# Residue-level changes in an antibody Fv against an archaeal DUF86 protein

## The target and its site

The target is a DUF86 domain-containing protein from Archaea; the sequence used here may be one domain of a longer chain. The binder is an antibody Fv, made of a VH and a VL chain. All structures here are computed models, and every statement about binding rests on computed interface scores, not on experiments. Residues are numbered sequentially along each chain.

Target sequence: MSERSISMYLADMLEAVDRICDYTSEMKYSSFSENDMVVDAVLRNLEVLGEAARYVPSETRNKYAEIPWTSLVGLRNIVIHHYHGVDLENIWQIARKDLPPLRKILKAALAEQE

The modelled site is mostly helical, with a loop from target Tyr64 to Pro68 running through it. Its chemistry is mixed. Target Arg61 and Lys63 are basic, while target Glu66 and Glu112 are acidic. Target Ser58, Asn62, Thr70 and Asn77 offer polar groups, and target Leu72, Leu75, Ile94 and Leu99 form a greasy patch.

Starting VH and VL sequences: VH: QVQLVQSGAEVKKPGASVKVSCRASGYTLTRSLLHWVRQAPGQGLEWMGWSNIKRGLINYTQKFQGRVTLTTDTSINTAYMELSRLRPDDTAVYYCARLVILRGGTHVIDPWGQGTLVTVSS VL: QSVLTQPPSASGSPGQSVTISCTGTSNYVVYSEFISWYQHHPGKAPKLMIYEVSKRHSGVPDRFSGSKSGNTASLTVSGLQAEDEADYYCNSYGFTNREVFGGGTKLTVL

Co-folded model of the target and the binder:
Amino acid sequence: MSERSISMYLADMLEAVDRICDYTSEMKYSSFSENDMVVDAVLRNLEVLGEAARYVPSETRNKYAEIPWTSLVGLRNIVIHHYHGVDLENIWQIARKDLPPLRKILKAALAEQE
Amino acid sequence: QVQLVQSGAEVKKPGASVKVSCRASGYTLTRSLLHWVRQAPGQGLEWMGWSNIKRGLINYTQKFQGRVTLTTDTSINTAYMELSRLRPDDTAVYYCARLVILRGGTHVIDPWGQGTLVTVSS
Amino acid sequence: QSVLTQPPSASGSPGQSVTISCTGTSNYVVYSEFISWYQHHPGKAPKLMIYEVSKRHSGVPDRFSGSKSGNTASLTVSGLQAEDEADYYCNSYGFTNREVFGGGTKLTVL
Repeated sequence: MSERSISMYLADMLEAVDRICDYTSEMKYSSFSENDMVVDAVLRNLEVLGEAARYVPSETRNKYAEIPWTSLVGLRNIVIHHYHGVDLENIWQIARKDLPPLRKILKAALAEQE
Repeated sequence: QVQLVQSGAEVKKPGASVKVSCRASGYTLTRSLLHWVRQAPGQGLEWMGWSNIKRGLINYTQKFQGRVTLTTDTSINTAYMELSRLRPDDTAVYYCARLVILRGGTHVIDPWGQGTLVTVSS
Repeated sequence: QSVLTQPPSASGSPGQSVTISCTGTSNYVVYSEFISWYQHHPGKAPKLMIYEVSKRHSGVPDRFSGSKSGNTASLTVSGLQAEDEADYYCNSYGFTNREVFGGGTKLTVL
């Protein structure tokens, strides 16, 4: 895996996180859960995030071990296989509480790779 | 063989600090994320947090924020965790443990150190 | 209190099977495909037994097995031996709390 390919996956991860954070930033949970378009957009970007994470090799994952690689890949798998059965309260908590700190970590990792 | 070997037991008074060492052999300490876990008497395992030694980053639970200091001596492949402002309820066995991410992308916590008993009493 | 719930004790006679449960919320069990089990003899380092729900770590006997169904992960110890008497902890992870341990189960061999 080339350094440019790794940077590409990290950038894809950051863009997906940015999009999820932006889509949900001015909402309450009740608004989120009733808005099929926003829900679908968030779930799609969780899939993109986990897919990009899945292609990052273990050496790079160990270098940035503060990134929750296994959680990101695991969530992508659930979104793909159980799309209509996902727990929207859990998805909302991921979007609003868990992903914003990851944004800073990914920015730092990407800057280091460039 | 990959191993983590910790410093010996310590007895401290409330308000003091303790510095626990964790020496790695069979791998380079700076290539892995290091967890700290403790077990108070009669209790289960309590995850304290992690250190990314290469990057000088730490992330400890709120309970330990501001009380934990990480230092490292890479020449002897050793990490040090210092817990300050000790209280009697900090009495526990403290473990260091390596996080490693395997080729399939899963992480494991292996190996663990043998533990360091820290007793805090007046 | 841990977000992963284990029974505080379990017991069995030599040669029997015992199953230890680990129950949690969807975030820690259902959505997590990476559940681990640790064996802890007092005074020694905890030892990785099972990872990724059902994979045995190197050197772990075949009589240790792991599984998951719904919100519950399970460790089964078959053909119980005296040396299996120990504390057993399940472990999962999440975004907020990177590592989460169950409360532990003391396994007694009768």

In the starting model, VH covers the loop and its flanks. VH Arg55 (CDR-H2) forms a salt bridge with target Glu112, and VH Ile101 (CDR-H3) lies against target Arg61, Asn62 and Trp69. VL covers the helix that begins near target Trp69, with VL Phe95 (CDR-L3) reaching the greasy patch.

## CDR-H3, CDR-L1 and the acidic loop

Round 1 makes one mutation, VH Arg103 to Glu in CDR-H3. It is predicted to be beneficial, and the mutated design becomes the parent. The arginine makes only slight contact with target Ser58, whereas the glutamate hydrogen-bonds to that serine and rests against it. The shorter, acidic side chain probably suits this polar spot better. VL Glu33 also gains a hydrogen bond to target Asn77.

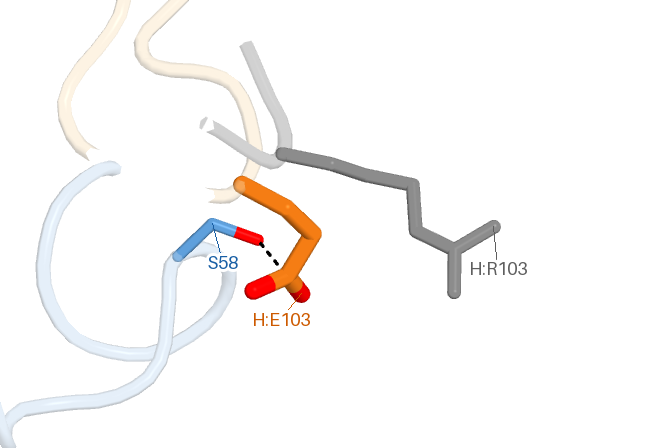
Close-up of VH Arg103 to Glu beside target Ser58, with the old side chain in gray, the new one in orange and the target in blue. Here and below, any dashes link polar atoms that lie close in one sampled model; some don't hold up in repeat predictions, and the text doesn't count them.

Round 2 combines three mutations: VH Leu99 to Glu in CDR-H3, and VL Asn27 to Ser and Phe34 to Leu in CDR-L1. Together they are predicted to be strongly deleterious, so the parent is unchanged. In the parent, VH Leu99 sits at the margin of target Asn62, VL Asn27 hydrogen-bonds to target Asn90, and VL Phe34 packs against target Thr70 and Val73. None of the three replacements has a position that the model can be trusted on. Losing the broad aromatic face of VL Phe34 may contribute, but the round cannot separate the three.

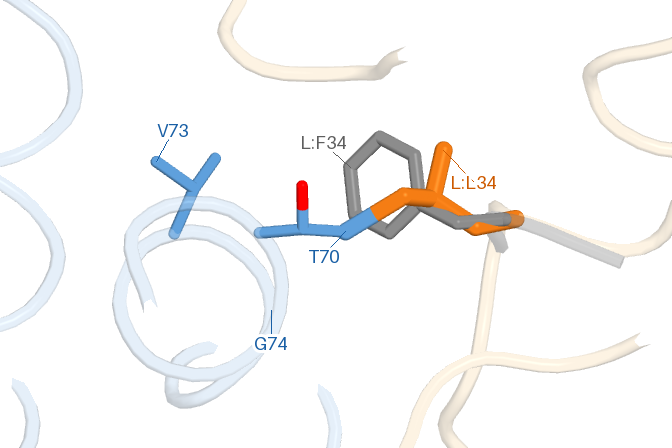
Close-up of VL Phe34 to Leu, with target Thr70, Val73 and Gly74.

Round 3 brings VH Arg55 to His in CDR-H2, VH His107 to Met in CDR-H3 and, again, VL Asn27 to Ser. The set is expected to hurt binding badly, and the parent stays. VH Arg55 has salt bridges with target Glu66 and Glu112; the histidine keeps only hydrogen bonds to them, while still touching target Tyr64. VH Met107 gains contact with target Pro68 but gives up the histidine's hydrogen bond to target Thr70. VL Ser27 merely grazes target Asn90. Weaker charge pairing at VH 55 is one plausible cause among several, since the mutations arrive together.

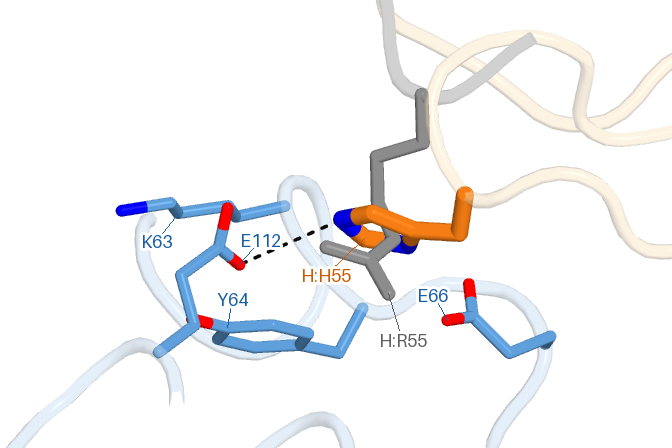
Close-up of VH Arg55 to His, with target Lys63, Tyr64, Glu66 and Glu112.

In round 4, VH Arg31 becomes Tyr (CDR-H1), VH Leu57 becomes Tyr (CDR-H2) and VL Phe95 becomes Trp (CDR-L3). The combination is predicted to be beneficial and is carried forward as the new parent. VL Trp95 keeps the phenylalanine's contacts with target Ser71, Leu72, Leu75, Ile94 and Asp98, and adds target Pro68 and Leu99. VH Tyr57 still packs on target Glu66 and now also reaches Ile105 of the target. VH Tyr31 makes only light contact with target Asn62 and Lys63. A larger aromatic surface over the greasy patch is a reasonable explanation, although no single mutation can be credited.

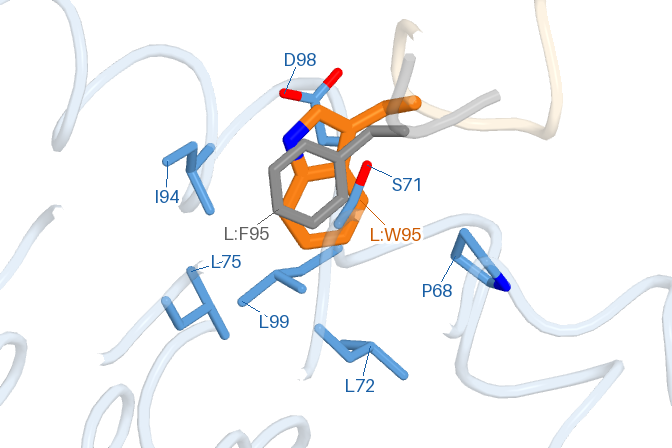
Close-up of VL Phe95 to Trp, with target Pro68, Ser71, Leu72, Leu75, Ile94, Asp98 and Leu99.

## Around target Thr70 and the neighboring loop

Round 5 tests VH Thr106 to Asn in CDR-H3 together with VL Tyr93 to Asn and VL Asn97 to Asp in CDR-L3. This trio is predicted to be strongly deleterious, and the parent is kept. Before the change, VL Tyr93 packs against target Thr70 and Ser71, the VL Asn97 side chain hydrogen-bonds to the backbone of target Ala65, and VH Thr106 lies at the edge of target Thr70 and Val73. Afterwards the model gives no dependable placement for any of the three. Replacing an aromatic ring with a small polar group at VL 93 may cost packing, but the shares of blame remain unknown.

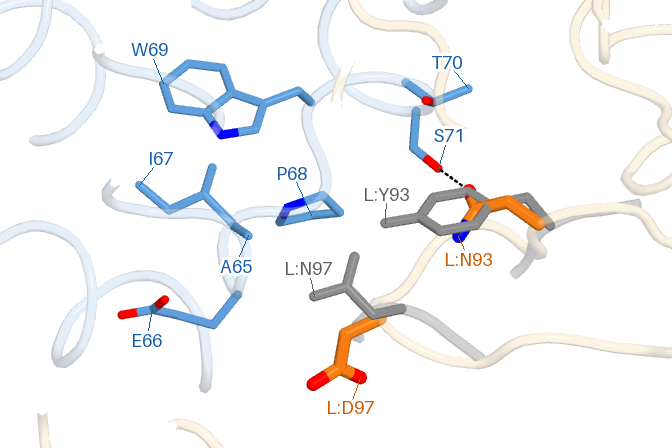
Close-up of VL Tyr93 to Asn and VL Asn97 to Asp, with target Ala65, Glu66, Ile67, Pro68, Trp69, Thr70 and Ser71.

VH Tyr31 to Trp, VH Gly105 to Pro and VL Asn27 to Asp make up round 6. They are expected to hurt greatly as a group, leaving the parent in place. VH Gly105 shares a backbone-to-backbone hydrogen bond with target Thr70; VH Pro105 loses it and instead packs on target Arg61, Trp69 and Val73. VH Trp31 contacts the target no better than the tyrosine, and VL Asp27 loses the hydrogen bond to target Asn90. The backbone of VH Leu102 also drops its hydrogen bond to target Arg61. Proline's rigidity may disturb CDR-H3, though this round does not isolate it.

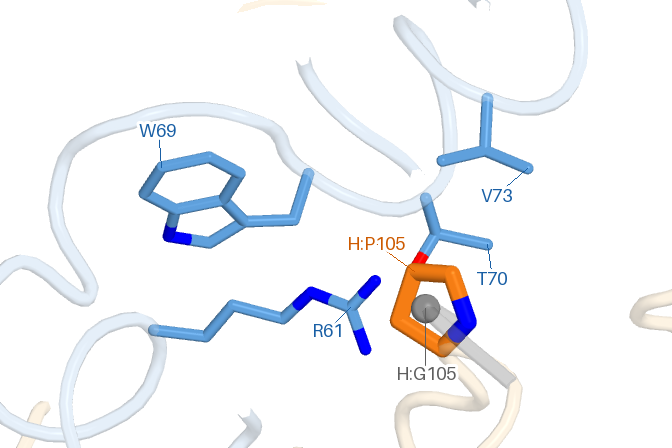
Close-up of VH Gly105 to Pro, with target Arg61, Trp69, Thr70 and Val73.

Round 7 returns to VL Asn27 to Ser, this time alone. It is predicted to be neutral, and the parent stays. The asparagine's hydrogen bond to target Asn90 disappears, and the serine makes no lasting contact with the target. That bond therefore seems to add little, which makes VL Ser27 an unlikely main cause of the large losses in rounds 2 and 3.

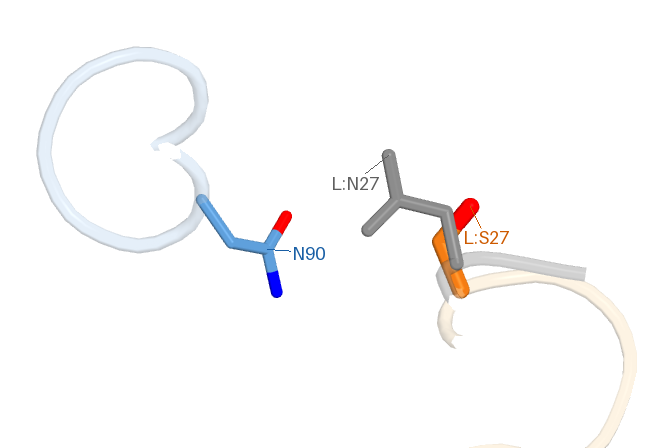
Close-up of VL Asn27 to Ser, with target Asn90.

Round 8 changes VH Asn52 to Gln in CDR-H2. The mutation is predicted to be beneficial, and the design carrying it becomes the parent. The listed contacts do not explain why: the asparagine hydrogen-bonds to target Glu66, while the longer glutamine only brushes target Lys63 and Glu66. The backbone bond between VH Gly105 and target Thr70 is absent as well, so that bond does not appear essential.

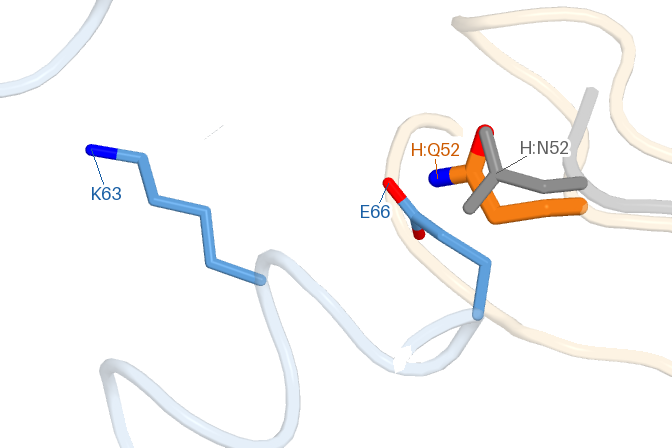
Close-up of VH Asn52 to Gln, with target Lys63 and Glu66.

## CDR-H2 and CDR-H3 over target Glu66 and Ser58

Round 9 joins VH Gln52 to Lys in CDR-H2, VH Ile101 to Met in CDR-H3 and VL Asn97 to Tyr in CDR-L3. The prediction for the three together is strongly deleterious, and the parent is retained. On paper the new contacts look rich. VH Lys52 forms a salt bridge with target Glu66, VH Met101 keeps all of the isoleucine's contacts, and VL Tyr97 packs on target Ile67 and Pro68. Yet VH Trp50 no longer packs on target Glu66, and VL Tyr97 gives up the asparagine's hydrogen bonds to the backbone of target Ala65 and Glu66. One possible reason is that a lysine at VH 52 adds positive charge close to target Lys63, but the mutations are not separated.

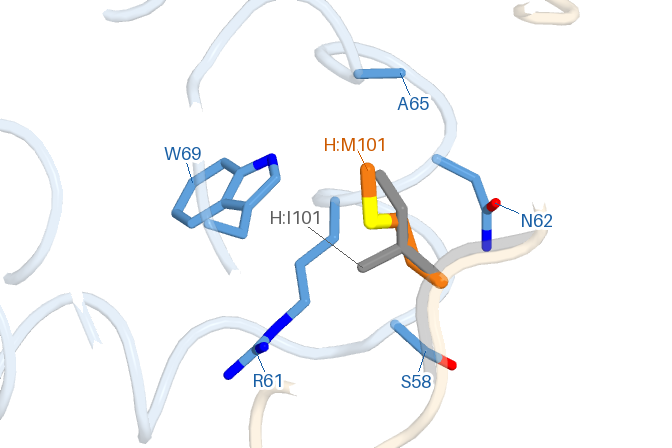
Close-up of VH Ile101 to Met, with target Ser58, Arg61, Asn62, Ala65 and Trp69.

In round 10 the only mutation is VH Leu102 to Glu, in CDR-H3. It is predicted to be deleterious, so the parent does not change. The leucine's backbone hydrogen bond to target Arg61 is lost, and the glutamate makes no firm contact in its place. Next to it, VH Glu103 loses its side-chain hydrogen bond to the backbone of target Ser58. Two neighboring acids probably repel each other here.

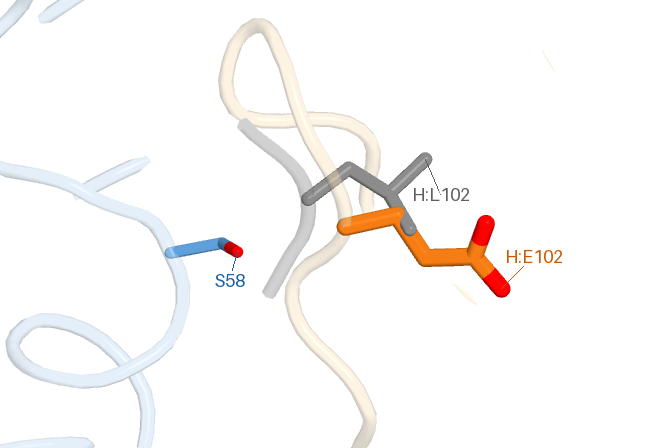
Close-up of VH Leu102 to Glu, with target Ser58.

Round 11 swaps VH Leu99 for Met in CDR-H3 and is predicted to be neutral; the parent carries on. Both side chains lie at the fringe of target Asn62, with the methionine also grazing target Ala65. The two are similar in size and greasiness, which fits the small effect.

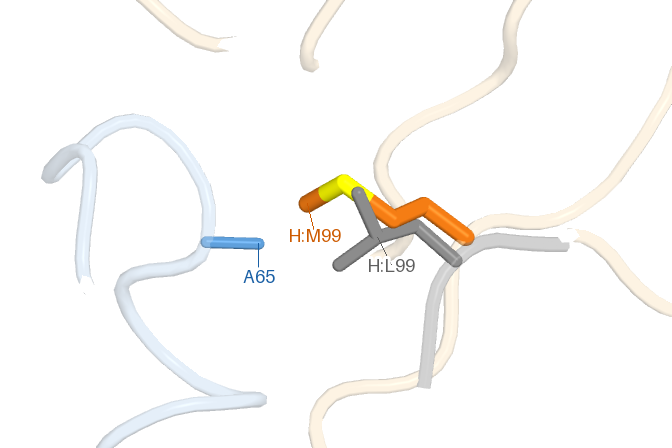
Close-up of VH Leu99 to Met, with target Ala65.

The same VH Leu99 to Met mutation reappears in round 12, now with VH Thr106 to Gly in CDR-H3 and VL Val30 to Ala in CDR-L1. This set is expected to help, and it becomes the parent. VH Gly106 touches target Thr70 less than the threonine does, and neither residue at VL 30 holds a steady contact with the target. Since VH Met99 alone is neutral, the gain probably depends on one or both of the other mutations, but the contacts do not show how.

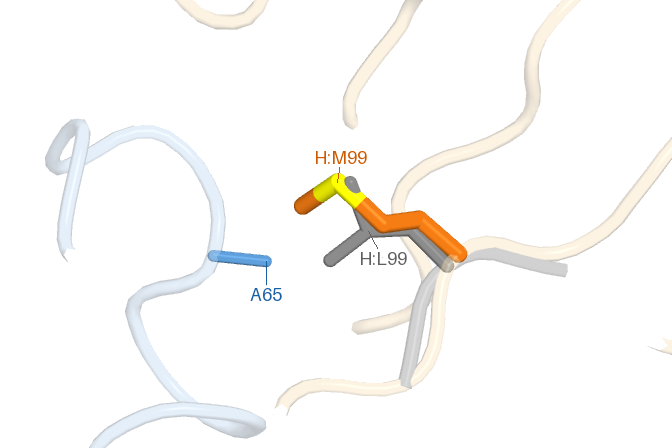
Close-up of VH Leu99 to Met, as part of the three-mutation set, with target Ala65.

## The CDR-L1 edge, CDR-H2 and the CDR-H3 turn

Round 13 puts Ile in place of VL Ser32 in CDR-L1. The mutation is predicted to be deleterious, and the parent stays. Neither side chain has a steady contact with the target, but the neighboring VL Tyr31 stops packing on target His81. The effect is thus likely indirect, with a bulkier, greasy residue disturbing the loop.

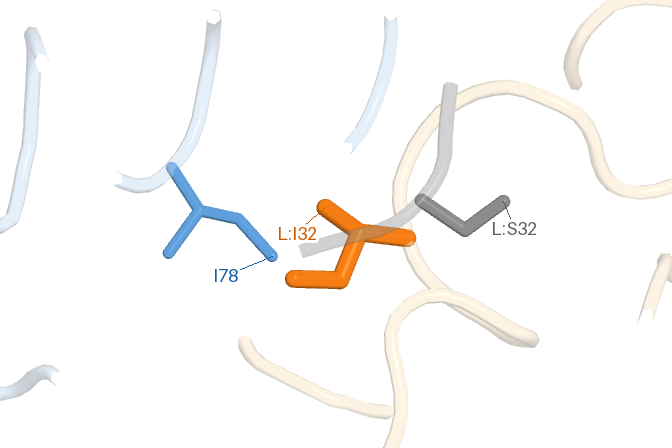
Close-up of VL Ser32 to Ile, with target Ile78.

Round 14 replaces VH Arg55 with Asn in CDR-H2 and is predicted to be neutral, leaving the parent as it is. This is striking, because the arginine's salt bridges with target Glu66 and Glu112 vanish, along with its packing on target Tyr64. VH Asn55 keeps a hydrogen bond to target Glu66. VH Gln52 gains one to the same residue, and VH Lys54 gains one to the backbone of target Lys63. These new polar contacts may compensate for the lost charge pairs.

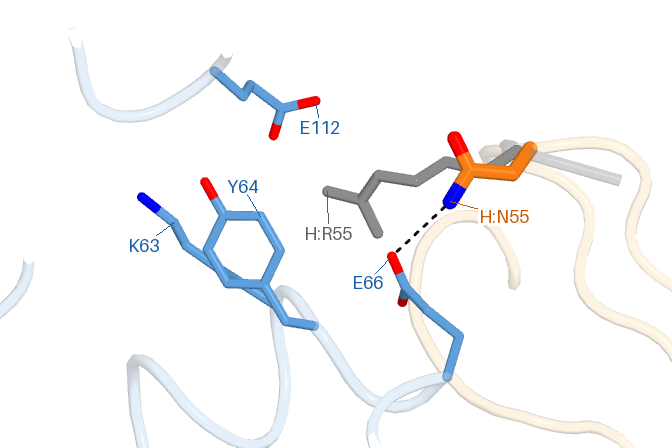
Close-up of VH Arg55 to Asn, with target Lys63, Tyr64, Glu66 and Glu112.

Round 15 takes VH Tyr57 to Ser, also in CDR-H2. The predicted effect is neutral, and the parent remains. The tyrosine packs on target Glu66 and Ile105; the serine exchanges that packing for a hydrogen bond to target Glu66, which may offset the loss.

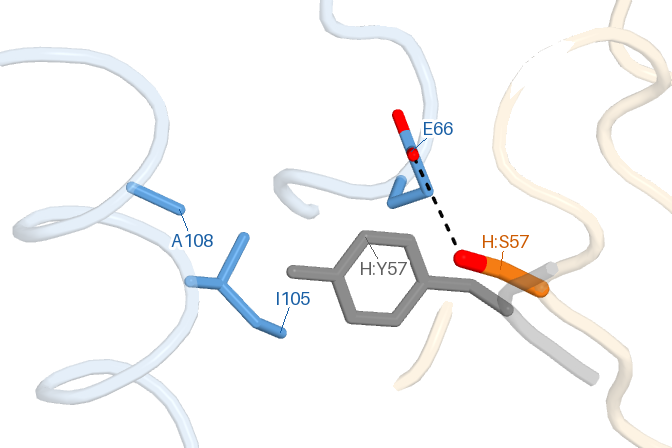
Close-up of VH Tyr57 to Ser, with target Glu66, Ile105 and Ala108.

Round 16 introduces VH Gly104 to Asp in CDR-H3. It too is predicted to be neutral, and the parent is unchanged. Both residues stay at the periphery of target Arg61 and Val73, with the aspartate also coming near target Arg54. No firm contact forms with either arginine, so the added charge seems to bring little.

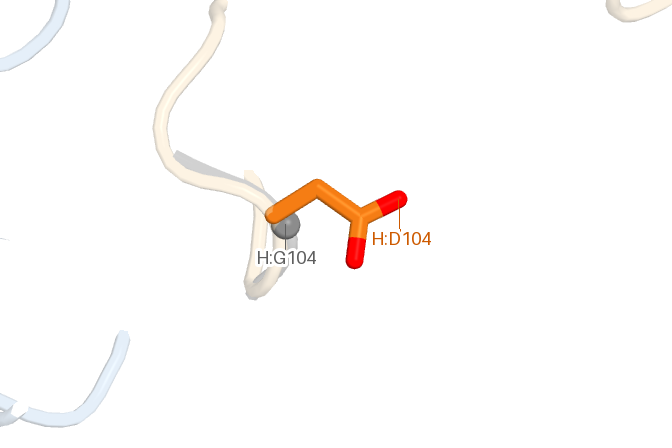
Close-up of VH Gly104 to Asp, where no target residue is close enough to be drawn.

## The best design

The best design is the one produced in round 12. Relative to the start it carries Tyr31, Gln52, Tyr57, Met99, Glu103 and Gly106 in VH, and Ala30 and Trp95 in VL. It is predicted to be far better than the starting design, and its modelled interface is confident.

Best VH and VL sequences: VH: QVQLVQSGAEVKKPGASVKVSCRASGYTLTYSLLHWVRQAPGQGLEWMGWSQIKRGYINYTQKFQGRVTLTTDTSINTAYMELSRLRPDDTAVYYCARMVILEGGGHVIDPWGQGTLVTVSS VL: QSVLTQPPSASGSPGQSVTISCTGTSNYVAYSEFISWYQHHPGKAPKLMIYEVSKRHSGVPDRFSGSKSGNTASLTVSGLQAEDEADYYCNSYGWTNREVFGGGTKLTVL

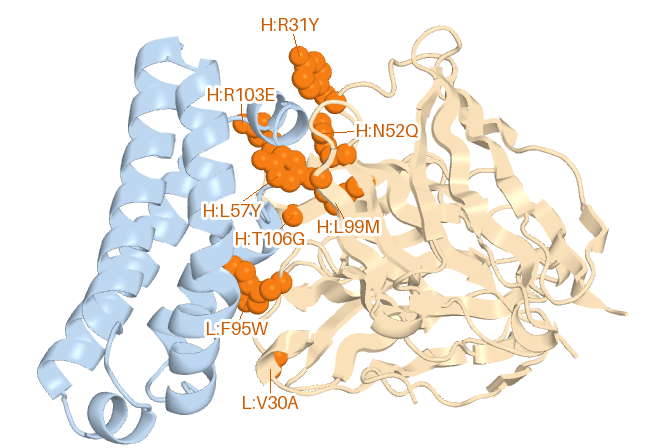
The whole final complex, with the target in pale blue, the binder in pale orange and the side chains that differ from the start as orange spheres.

## What this target wants from a binder

The predictions favor a broad aromatic surface from VL over the helix and its greasy patch. Tryptophan at VL 95 covers target Leu72, Leu75, Ile94 and Leu99, while Phe34 and Tyr93 in VL pack around target Thr70. Support for all three comes from combined mutations, so it is suggestive rather than settled.

In CDR-H3, an acid at VH 103 is favored beside target Ser58, but a second acid at VH 102 is not. VH Ile101 offers a greasy side chain to target Trp69 and Ala65. Its exchange for methionine was tried only in company, so how strict that position is remains open. VH 99 accepts leucine or methionine, and VH 104 accepts glycine or aspartate.

Around target Glu66, a neutral glutamine at VH 52 is favored over asparagine, while lysine appears only in a poor combination. VH 55 and VH 57 are more forgiving: arginine or asparagine serves at the first, tyrosine or serine at the second. An extra salt bridge or a larger ring is therefore no guarantee of a better prediction.

In CDR-L1, VL 27 tolerates the loss of its hydrogen bond, but a bulky greasy residue at VL 32 is best avoided even though it does not touch the target. Proline at VH 105 and small polar residues at VL 93 also look risky, with the caution that neither was tested alone.